Client: The target is a lysozyme inhibitor of the LprI family, from Pseudomonadota. Its site mixes greasy helical surface with charged side chains, so how does an antibody cover the first without stranding the second away from water?

Target: RATQPVDRAICTTPDLRRLDQSIATAYRRLLADLDRNGAAALRDDQRVFINARNRTAADRTGAELITELRGWLQQRAKT

Starting antibody Fv: VH: EVKLQESGPSLVKPSQTLSLTCSVTGDSVSRNAWSWIRQFPGNRLEYMGFVDYSGNTYYNPSLKSRISITRDTSKNQYYLDLNSVTTEDTAVYYCANEKLNYWGQGTTVTVSS VL: DIELTQSPATLSVTPGNSVSISCRASQSVSEVLGMIKLFWYQQKSHESPRLLIKYAKFPVSGIPSRFSGSGSGTDFTLSINSVETEDLAVYFCQQSGSSPVTFGGGTKLEIK

Co-folded model of the target and the binder:
Amino acid sequence: RATQPVDRAICTTPDLRRLDQSIATAYRRLLADLDRNGAAALRDDQRVFINARNRTAADRTGAELITELRGWLQQRAKT
Amino acid sequence: EVKLQESGPSLVKPSQTLSLTCSVTGDSVSRNAWSWIRQFPGNRLEYMGFVDYSGNTYYNPSLKSRISITRDTSKNQYYLDLNSVTTEDTAVYYCANEKLNYWGQGTTVTVSS
Amino acid sequence: DIELTQSPATLSVTPGNSVSISCRASQSVSEVLGMIKLFWYQQKSHESPRLLIKYAKFPVSGIPSRFSGSGSGTDFTLSINSVETEDLAVYFCQQSGSSPVTFGGGTKLEIK
Repeated sequence: RATQPVDRAICTTPDLRRLDQSIATAYRRLLADLDRNGAAALRDDQRVFINARNRTAADRTGAELITELRGWLQQRAKT
Repeated sequence: EVKLQESGPSLVKPSQTLSLTCSVTGDSVSRNAWSWIRQFPGNRLEYMGFVDYSGNTYYNPSLKSRISITRDTSKNQYYLDLNSVTTEDTAVYYCANEKLNYWGQGTTVTVSS
Repeated sequence: DIELTQSPATLSVTPGNSVSISCRASQSVSEVLGMIKLFWYQQKSHESPRLLIKYAKFPVSGIPSRFSGSGSGTDFTLSINSVETEDLAVYFCQQSGSSPVTFGGGTKLEIK
């Protein structure tokens, strides 16, 4: 789908990369704090986030893509 | 198994500094963040603050500049100092880890003339 | 500061009956990746608090299955199905979604 352009945009844009890394770090720390049922709920929530992010960004390129991704990642990192 | 144990005086006079020690076993003080909480007569709990793994501190604004939390990683202990105490500081004092899932047994401190 | 208001202040219940304890926050409790930073504790007489429920709804391992948590935003509930005499305690909610960490005023569960 649009995964490769989204992944590349995040990887090559320093502030997006920092946001993505902070989300990944929070995700791993939470997984370590949860038992099986909590971990399953967290994995499902993260999957929903990634899918929604990718769908919303699917028809965008260039600066518009970066702006959209920044919004998604900023909001996720705050939660 | 992480265990925390408070120690210190049970009676402190008004205007003095209340000083407590938390001894930690089963974890390293240098690898985690550690908290102090107190419980007043009537059950009300108040979060006092923490010291983190880098030695940085956070203090509840309700305690302003009266509180100091420090640690000694070589003794695997961390400490509470509360300055200028009044009778309103009479409480059970607990040490706990950052996530508040390991608590000490608590130590009762009475502030009285 | 987020104030947590618990109700009722005291519950008196016959063993075998079910109860609910309410915790209302003065503003929405923050989440981390969908996990609500709201926690429930049990404190028996002369003991320290014991963590029961993490992130509003996830019981700690080893907690009896009769304890459950629910809620989101500002309204949270601890439920105890078929209360037992050993459940005599004070119950507290606690939030860490906003500094400072705050606790509810407690709900005393009494057994008839």

Consultant: All structures and binding effects here come from computation, not measurement. H: and L: mark the binder's heavy and light chains, each numbered sequentially, and unprefixed residues belong to the target.

In the starting model, L:Val32, L:Leu33 and L:Met35 of CDR-L1 cover a patch around the target's Leu30, while L:Tyr55 and L:Phe58 of CDR-L2 lie alongside. L:Tyr55, L:Lys54 and H:Lys99 surround the target's Asp33.

Client: After L:Tyr55Trp, does the binder bind more or less avidly?

Consultant: Far less avidly, the prediction says. The tyrosine rests against Leu30 and Leu34 and hydrogen-bonds to Asp33, whereas the tryptophan candidate has no reliable placement. A larger ring without the hydroxyl probably cannot do both jobs. The starting design stays.

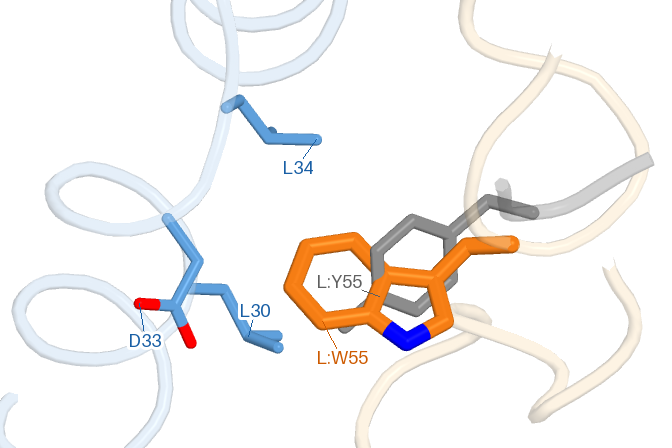
L:Tyr55Trp beside the target's Leu30, Asp33 and Leu34, with the old side chain gray, the new one orange and target residues blue. Here and below, any dashes link polar atoms that lie close in one sampled model; the description keeps to bonds found in a majority of the models.

Client: If the L:Glu31Ser/L:Phe58Tyr candidate were made, would it lose grip?

Consultant: No, its predicted grip stays about the same, so it is not adopted. Either residue at L:31, in CDR-L1, only grazes Lys78 and Thr79. The ring at L:58 keeps Gly38 and trades Ala41 for Leu34. L:Leu33 gains Leu42 and a backbone bond to Thr79, while L:Val32 loses Thr79. These shifts may cancel.

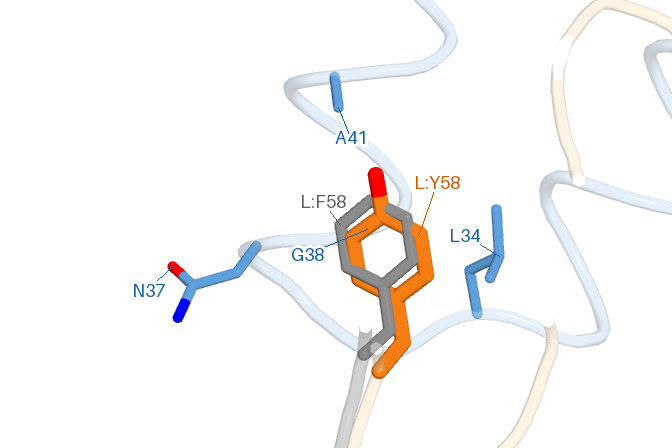
L:Phe58Tyr with the target's Leu34, Asn37, Gly38 and Ala41.

Client: True or false: L:Met35Phe/L:Phe58Tyr binds less tightly than the starting design.

Consultant: False; it is predicted to bind more tightly, and both replacements carry forward. L:Phe35 meets the same Leu30, Leu34, Ala41 and Leu42 as methionine, but a rigid ring may fill that nonpolar hollow better. L:Tyr58 still covers Gly38 and Ala41. Elsewhere, L:Leu33 reaches Leu42 and L:Ser61 touches Asp35. This candidate alone cannot divide the credit.

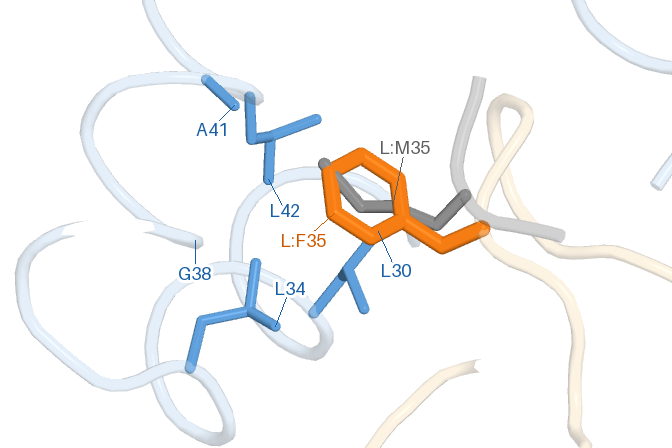
L:Met35Phe among the target's Leu30, Leu34, Gly38, Ala41 and Leu42.

Client: Does L:Phe35Tyr/L:Tyr58Ser make binding more or less avid?

Consultant: Much less avid in the model, and the pair is dropped. No dependable complex emerges, so I can only reason from the old contacts. Tyrosine would bring a hydroxyl among the leucines around L:35, and serine would remove the ring covering Gly38 and Ala41. Either could be costly.

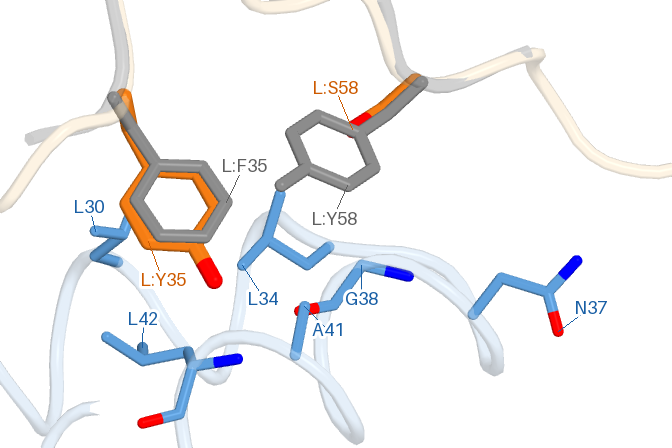
L:Phe35Tyr/L:Tyr58Ser overlaid on the earlier design's pose, near the target's Leu30, Leu34, Gly38, Ala41 and Leu42.

Client: Would H:Lys99Ala/L:Val60Arg lose grip?

Consultant: Yes, its computed grip loosens sharply, so neither is kept. Alanine removes the CDR-H3 lysine that forms a salt bridge with Asp33 in the starting model. L:Val60, in CDR-L2, only brushes Asp35. The lost charge is a plausible cause, but with an uncertain pose I cannot clear the arginine.

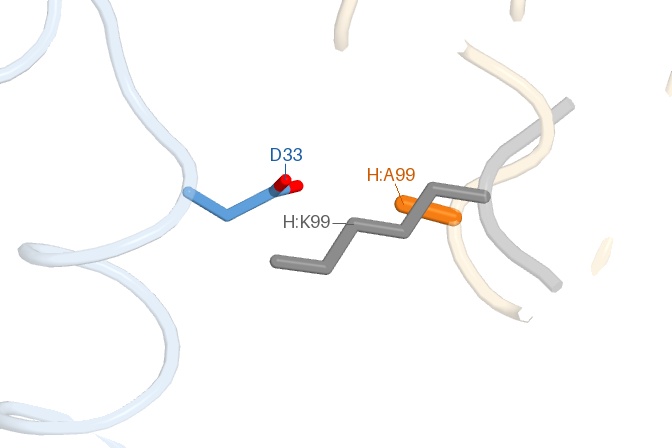
H:Lys99Ala next to the target's Asp33.

Client: True or false: L:Glu31Thr/L:Ser98Asp binds less tightly than the best design so far.

Consultant: False; tighter binding is expected, and both replacements stay. Glutamate hardly touches Thr79, whereas L:Thr31 hydrogen-bonds to its backbone. Position L:98, in CDR-L3, has no lasting target contact before or after, and L:Ser61 loses its packing against Asp35. The new bond is the likelier explanation, though it is not isolated.

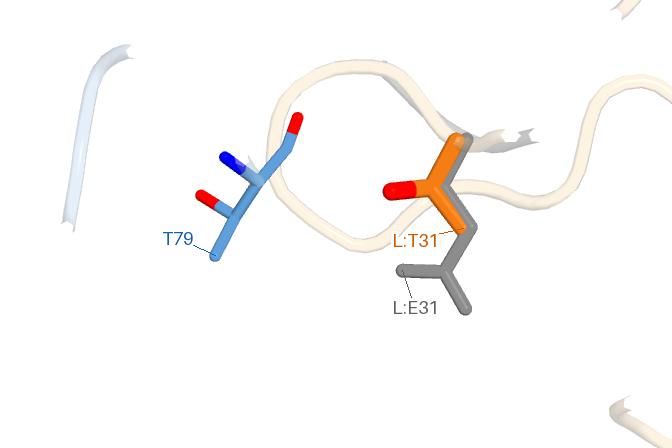
L:Glu31Thr beside the target's Thr79.

Client: After L:Thr31Arg, is binding more or less avid?

Consultant: Less avid, the model suggests. Arginine leans on Thr79 but gives up the hydrogen bond to its backbone. That supports the idea that threonine's short reach places a polar group well here, and L:Thr31 remains.

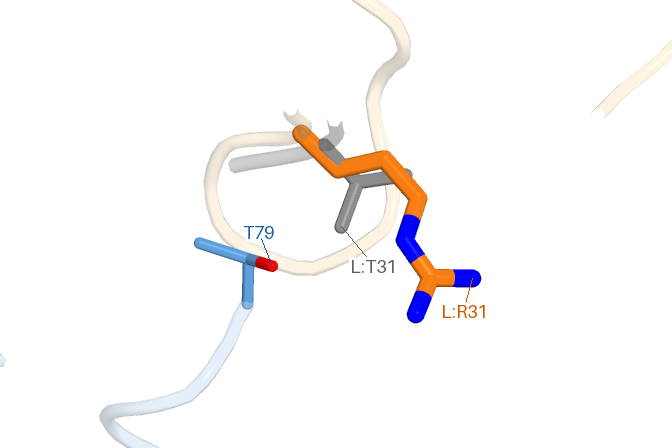
L:Thr31Arg beside the target's Thr79.

Client: Would the L:Tyr58Phe candidate lose grip?

Consultant: No, its modelled grip is essentially unchanged. Both rings lie over Gly38 and Ala41, so the hydroxyl seems dispensable. This also points to L:Phe35 as the source of the earlier paired gain. The design keeps L:Tyr58.

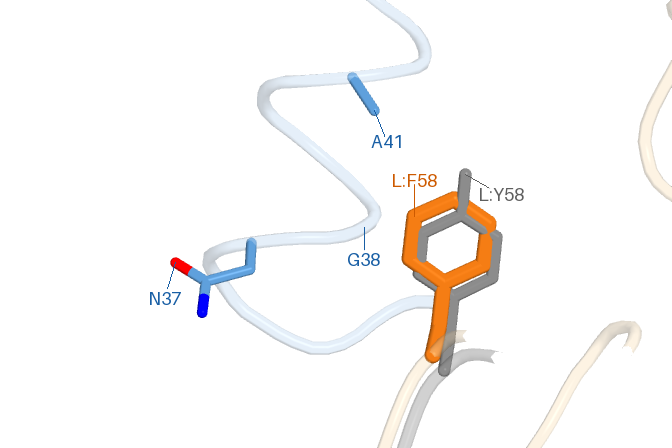
L:Tyr58Phe with the target's Asn37, Gly38 and Ala41.

Client: True or false: L:Leu33Met/L:Phe35Tyr binds less tightly than the best design so far.

Consultant: True, far less tightly by prediction, and it is set aside. L:Leu33 nestles among Ala26, Tyr27, Leu30, Leu42 and Arg76, with L:Phe35 in the adjoining hollow. The candidate has no trustworthy pose. Both candidates with L:Tyr35 fare badly, which suggests a cost for burying its hydroxyl, although each carries a second replacement.

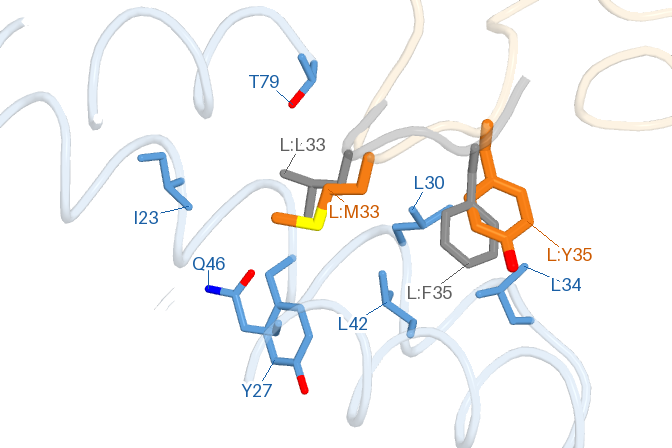
L:Leu33Met/L:Phe35Tyr among the target's Ile23, Tyr27, Leu30, Leu34, Leu42, Gln46 and Thr79.

Client: After L:Lys54Arg, does it bind more or less avidly?

Consultant: Far less avidly, according to the model. This framework lysine makes both a salt bridge with Asp33 and a hydrogen bond to its backbone. Arginine keeps only the backbone bond. The charge is the same, so its placement probably matters, and lysine stays.

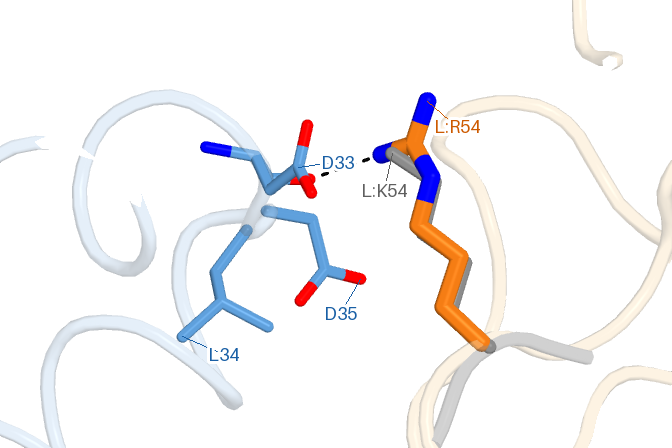
L:Lys54Arg near the target's Asp33, Leu34 and Asp35.

Client: If L:Val32Leu/L:Phe35Met were made, would it lose grip?

Consultant: Yes, a much looser grip is predicted, so both are discarded. L:Leu32 adds Ala26 to the valine's contact with Leu30, but L:Met35 lacks the phenylalanine's contact with Ala41. Although L:Tyr58 gains Leu34, L:Leu33 loses Leu42, and H:Lys99 and L:Tyr55 no longer pack against Asp33. The binder seems to sit differently, and either replacement could contribute.

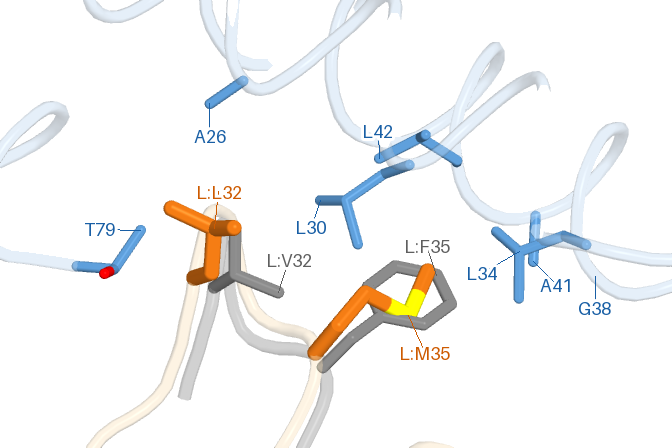
L:Val32Leu/L:Phe35Met with the target's Ala26, Leu30, Leu34, Ala41, Leu42 and Thr79.

Client: True or false: L:Tyr55Ser/L:Val60Pro binds less tightly than the best design so far.

Consultant: True, by a wide computed margin, and it goes no further. Its pose is unresolved. Serine has a hydroxyl but is probably too short to replace tyrosine's bond to Asp33 or cover Leu30 and Leu34. Proline could also distort CDR-L2, even though the valine it replaces scarcely meets Asp35.

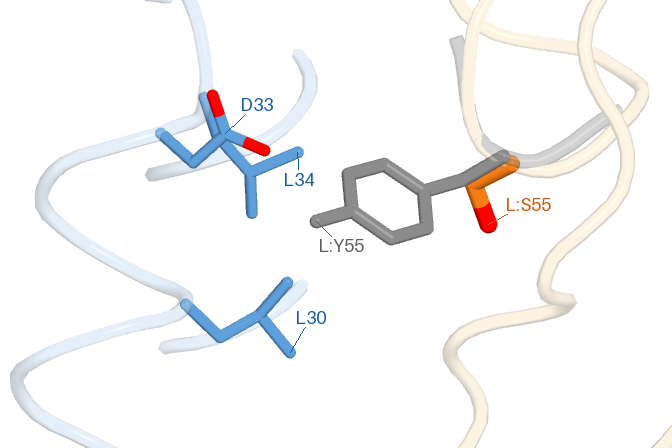
L:Tyr55Ser overlaid on the earlier design's pose, beside the target's Leu30, Asp33 and Leu34.

Client: Does L:Val32Glu/L:Ser61Ala bind more or less avidly?

Consultant: Much less avidly, the prediction indicates, so neither is retained. L:Glu32 keeps Leu30 and adds Ala26, a salt bridge with Arg29 and a backbone bond to Thr79. At L:61, in CDR-L2, the backbone bond to Asp35 survives. However, L:Phe35 and L:Tyr58 both lose Ala41. Perhaps an exposed salt bridge cannot repay disturbed packing, but the contacts do not fully explain so large a fall.

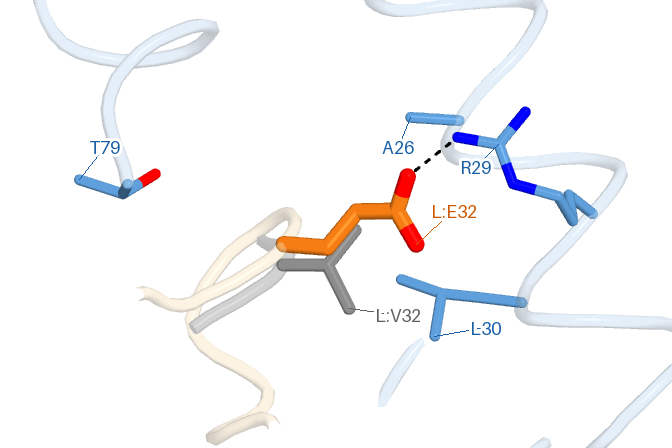
L:Val32Glu with the target's Ala26, Arg29, Leu30 and Thr79.

Client: Would L:Gly34Asn lose grip?

Consultant: No, its predicted grip tightens, and this becomes the best design so far. The CDR-L1 glycine only skims Thr79, while asparagine packs against it and forms a backbone-to-backbone hydrogen bond. L:Ser61 also gains a hydrogen bond to Asp35. Since the bond to Thr79 uses the main chain, asparagine may help partly by settling the loop's shape.

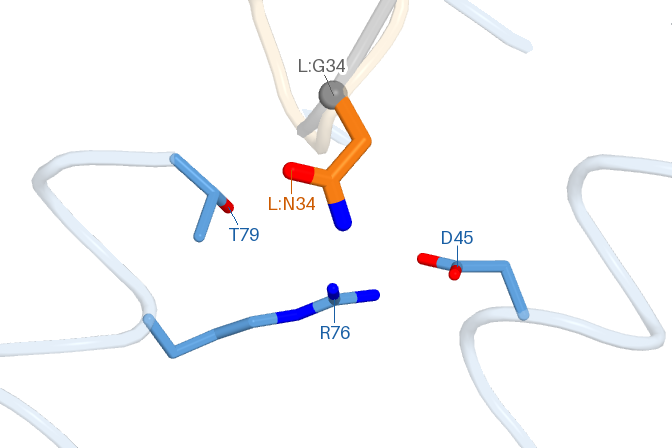
L:Gly34Asn near the target's Asp45, Arg76 and Thr79.

Client: True or false: L:Leu33Asp binds less tightly than the best design so far.

Consultant: True; the modelled loss is large, and leucine stays. Leucine fills the pocket formed by Ala26, Tyr27, Leu30, Leu42 and Arg76, and its backbone bonds to Thr79. With aspartate there is no credible placement. Burying a carboxylate in this mostly nonpolar space is probably too costly, even near Arg76.

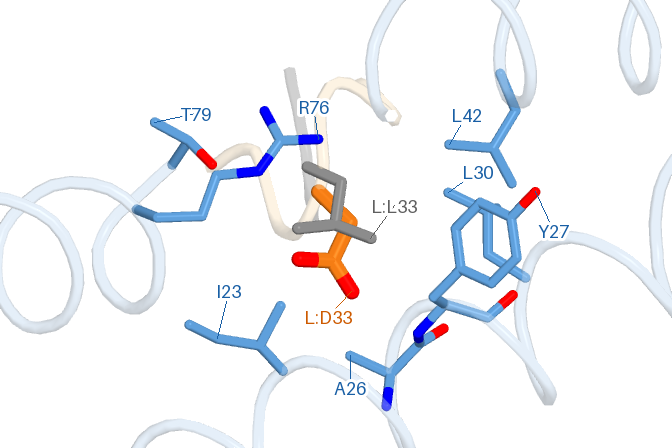
L:Leu33Asp overlaid on the earlier design's pose, among the target's Ile23, Ala26, Tyr27, Leu30, Leu42, Arg76 and Thr79.

Client: After L:Leu33Phe/L:Pro59Leu, is binding more or less avid?

Consultant: Far less avid in the computation, so the pair is left behind. Phenylalanine keeps the leucine's contacts and adds Ile23, but L:Thr31 and L:Asn34 lose their hydrogen bonds to Thr79, and L:Asn34 its packing too. The bigger ring may displace the loop. Position L:59, in CDR-L2, hardly meets Asp35 either way, though removing proline could matter indirectly.

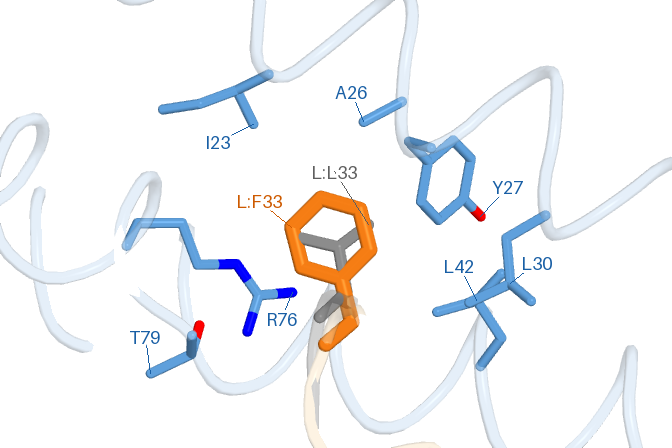
L:Leu33Phe among the target's Ile23, Ala26, Tyr27, Leu30, Leu42, Arg76 and Thr79.

Client: If L:Thr31Pro/L:Phe35Arg were made, would it lose grip?

Consultant: Yes, its expected grip loosens greatly, and neither is taken up. The complex is too uncertain to give new contacts. Proline lacks the hydroxyl that threonine can offer Thr79, and arginine would put a charge among Leu30, Leu34, Ala41 and Leu42. Their effects cannot be separated.

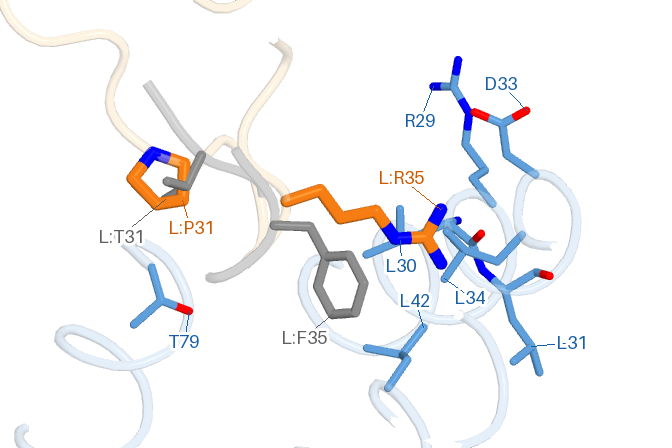
L:Thr31Pro/L:Phe35Arg overlaid on the earlier design's pose, near the target's Leu30, Leu34, Leu42 and Thr79.

Client: Which design comes out best overall?

Consultant: The one carrying L:Glu31Thr/L:Gly34Asn/L:Met35Phe/L:Phe58Tyr/L:Ser98Asp. It is predicted to bind far better than the starting design, with a confidently modelled interface.

Final design: VH: EVKLQESGPSLVKPSQTLSLTCSVTGDSVSRNAWSWIRQFPGNRLEYMGFVDYSGNTYYNPSLKSRISITRDTSKNQYYLDLNSVTTEDTAVYYCANEKLNYWGQGTTVTVSS VL: DIELTQSPATLSVTPGNSVSISCRASQSVSTVLNFIKLFWYQQKSHESPRLLIKYAKYPVSGIPSRFSGSGSGTDFTLSINSVETEDLAVYFCQQSGDSPVTFGGGTKLEIK

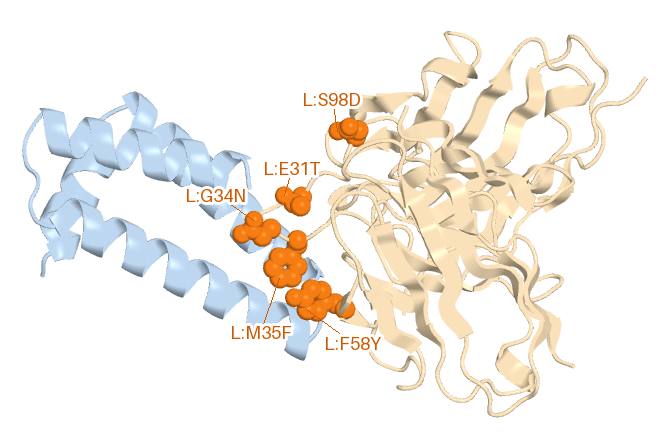
The whole final complex, with the target pale blue, the binder pale orange and side chains that differ from the start as orange spheres.

Client: What does this target want from a binder?

Consultant: The predictions favor well-fitted nonpolar side chains around the target's Leu30: leucine at L:33, phenylalanine at L:35 and compact valine at L:32, with either phenylalanine or tyrosine at L:58 over Gly38 and Ala41. At Asp33 they favor L:Lys54 and L:Tyr55 for polar bonding, with H:Lys99 packed alongside. At Thr79 they favor L:Thr31 and L:Asn34, which hydrogen-bond to the target's backbone.

They argue against charges or hydroxyls at L:33 and L:35, and against extra bulk at L:32 or L:33, though much of that evidence comes from paired replacements. Even similar residues, such as arginine at L:54 or tryptophan at L:55, are disfavored, and an added contact is a poor bargain in these models when its neighbors lose theirs.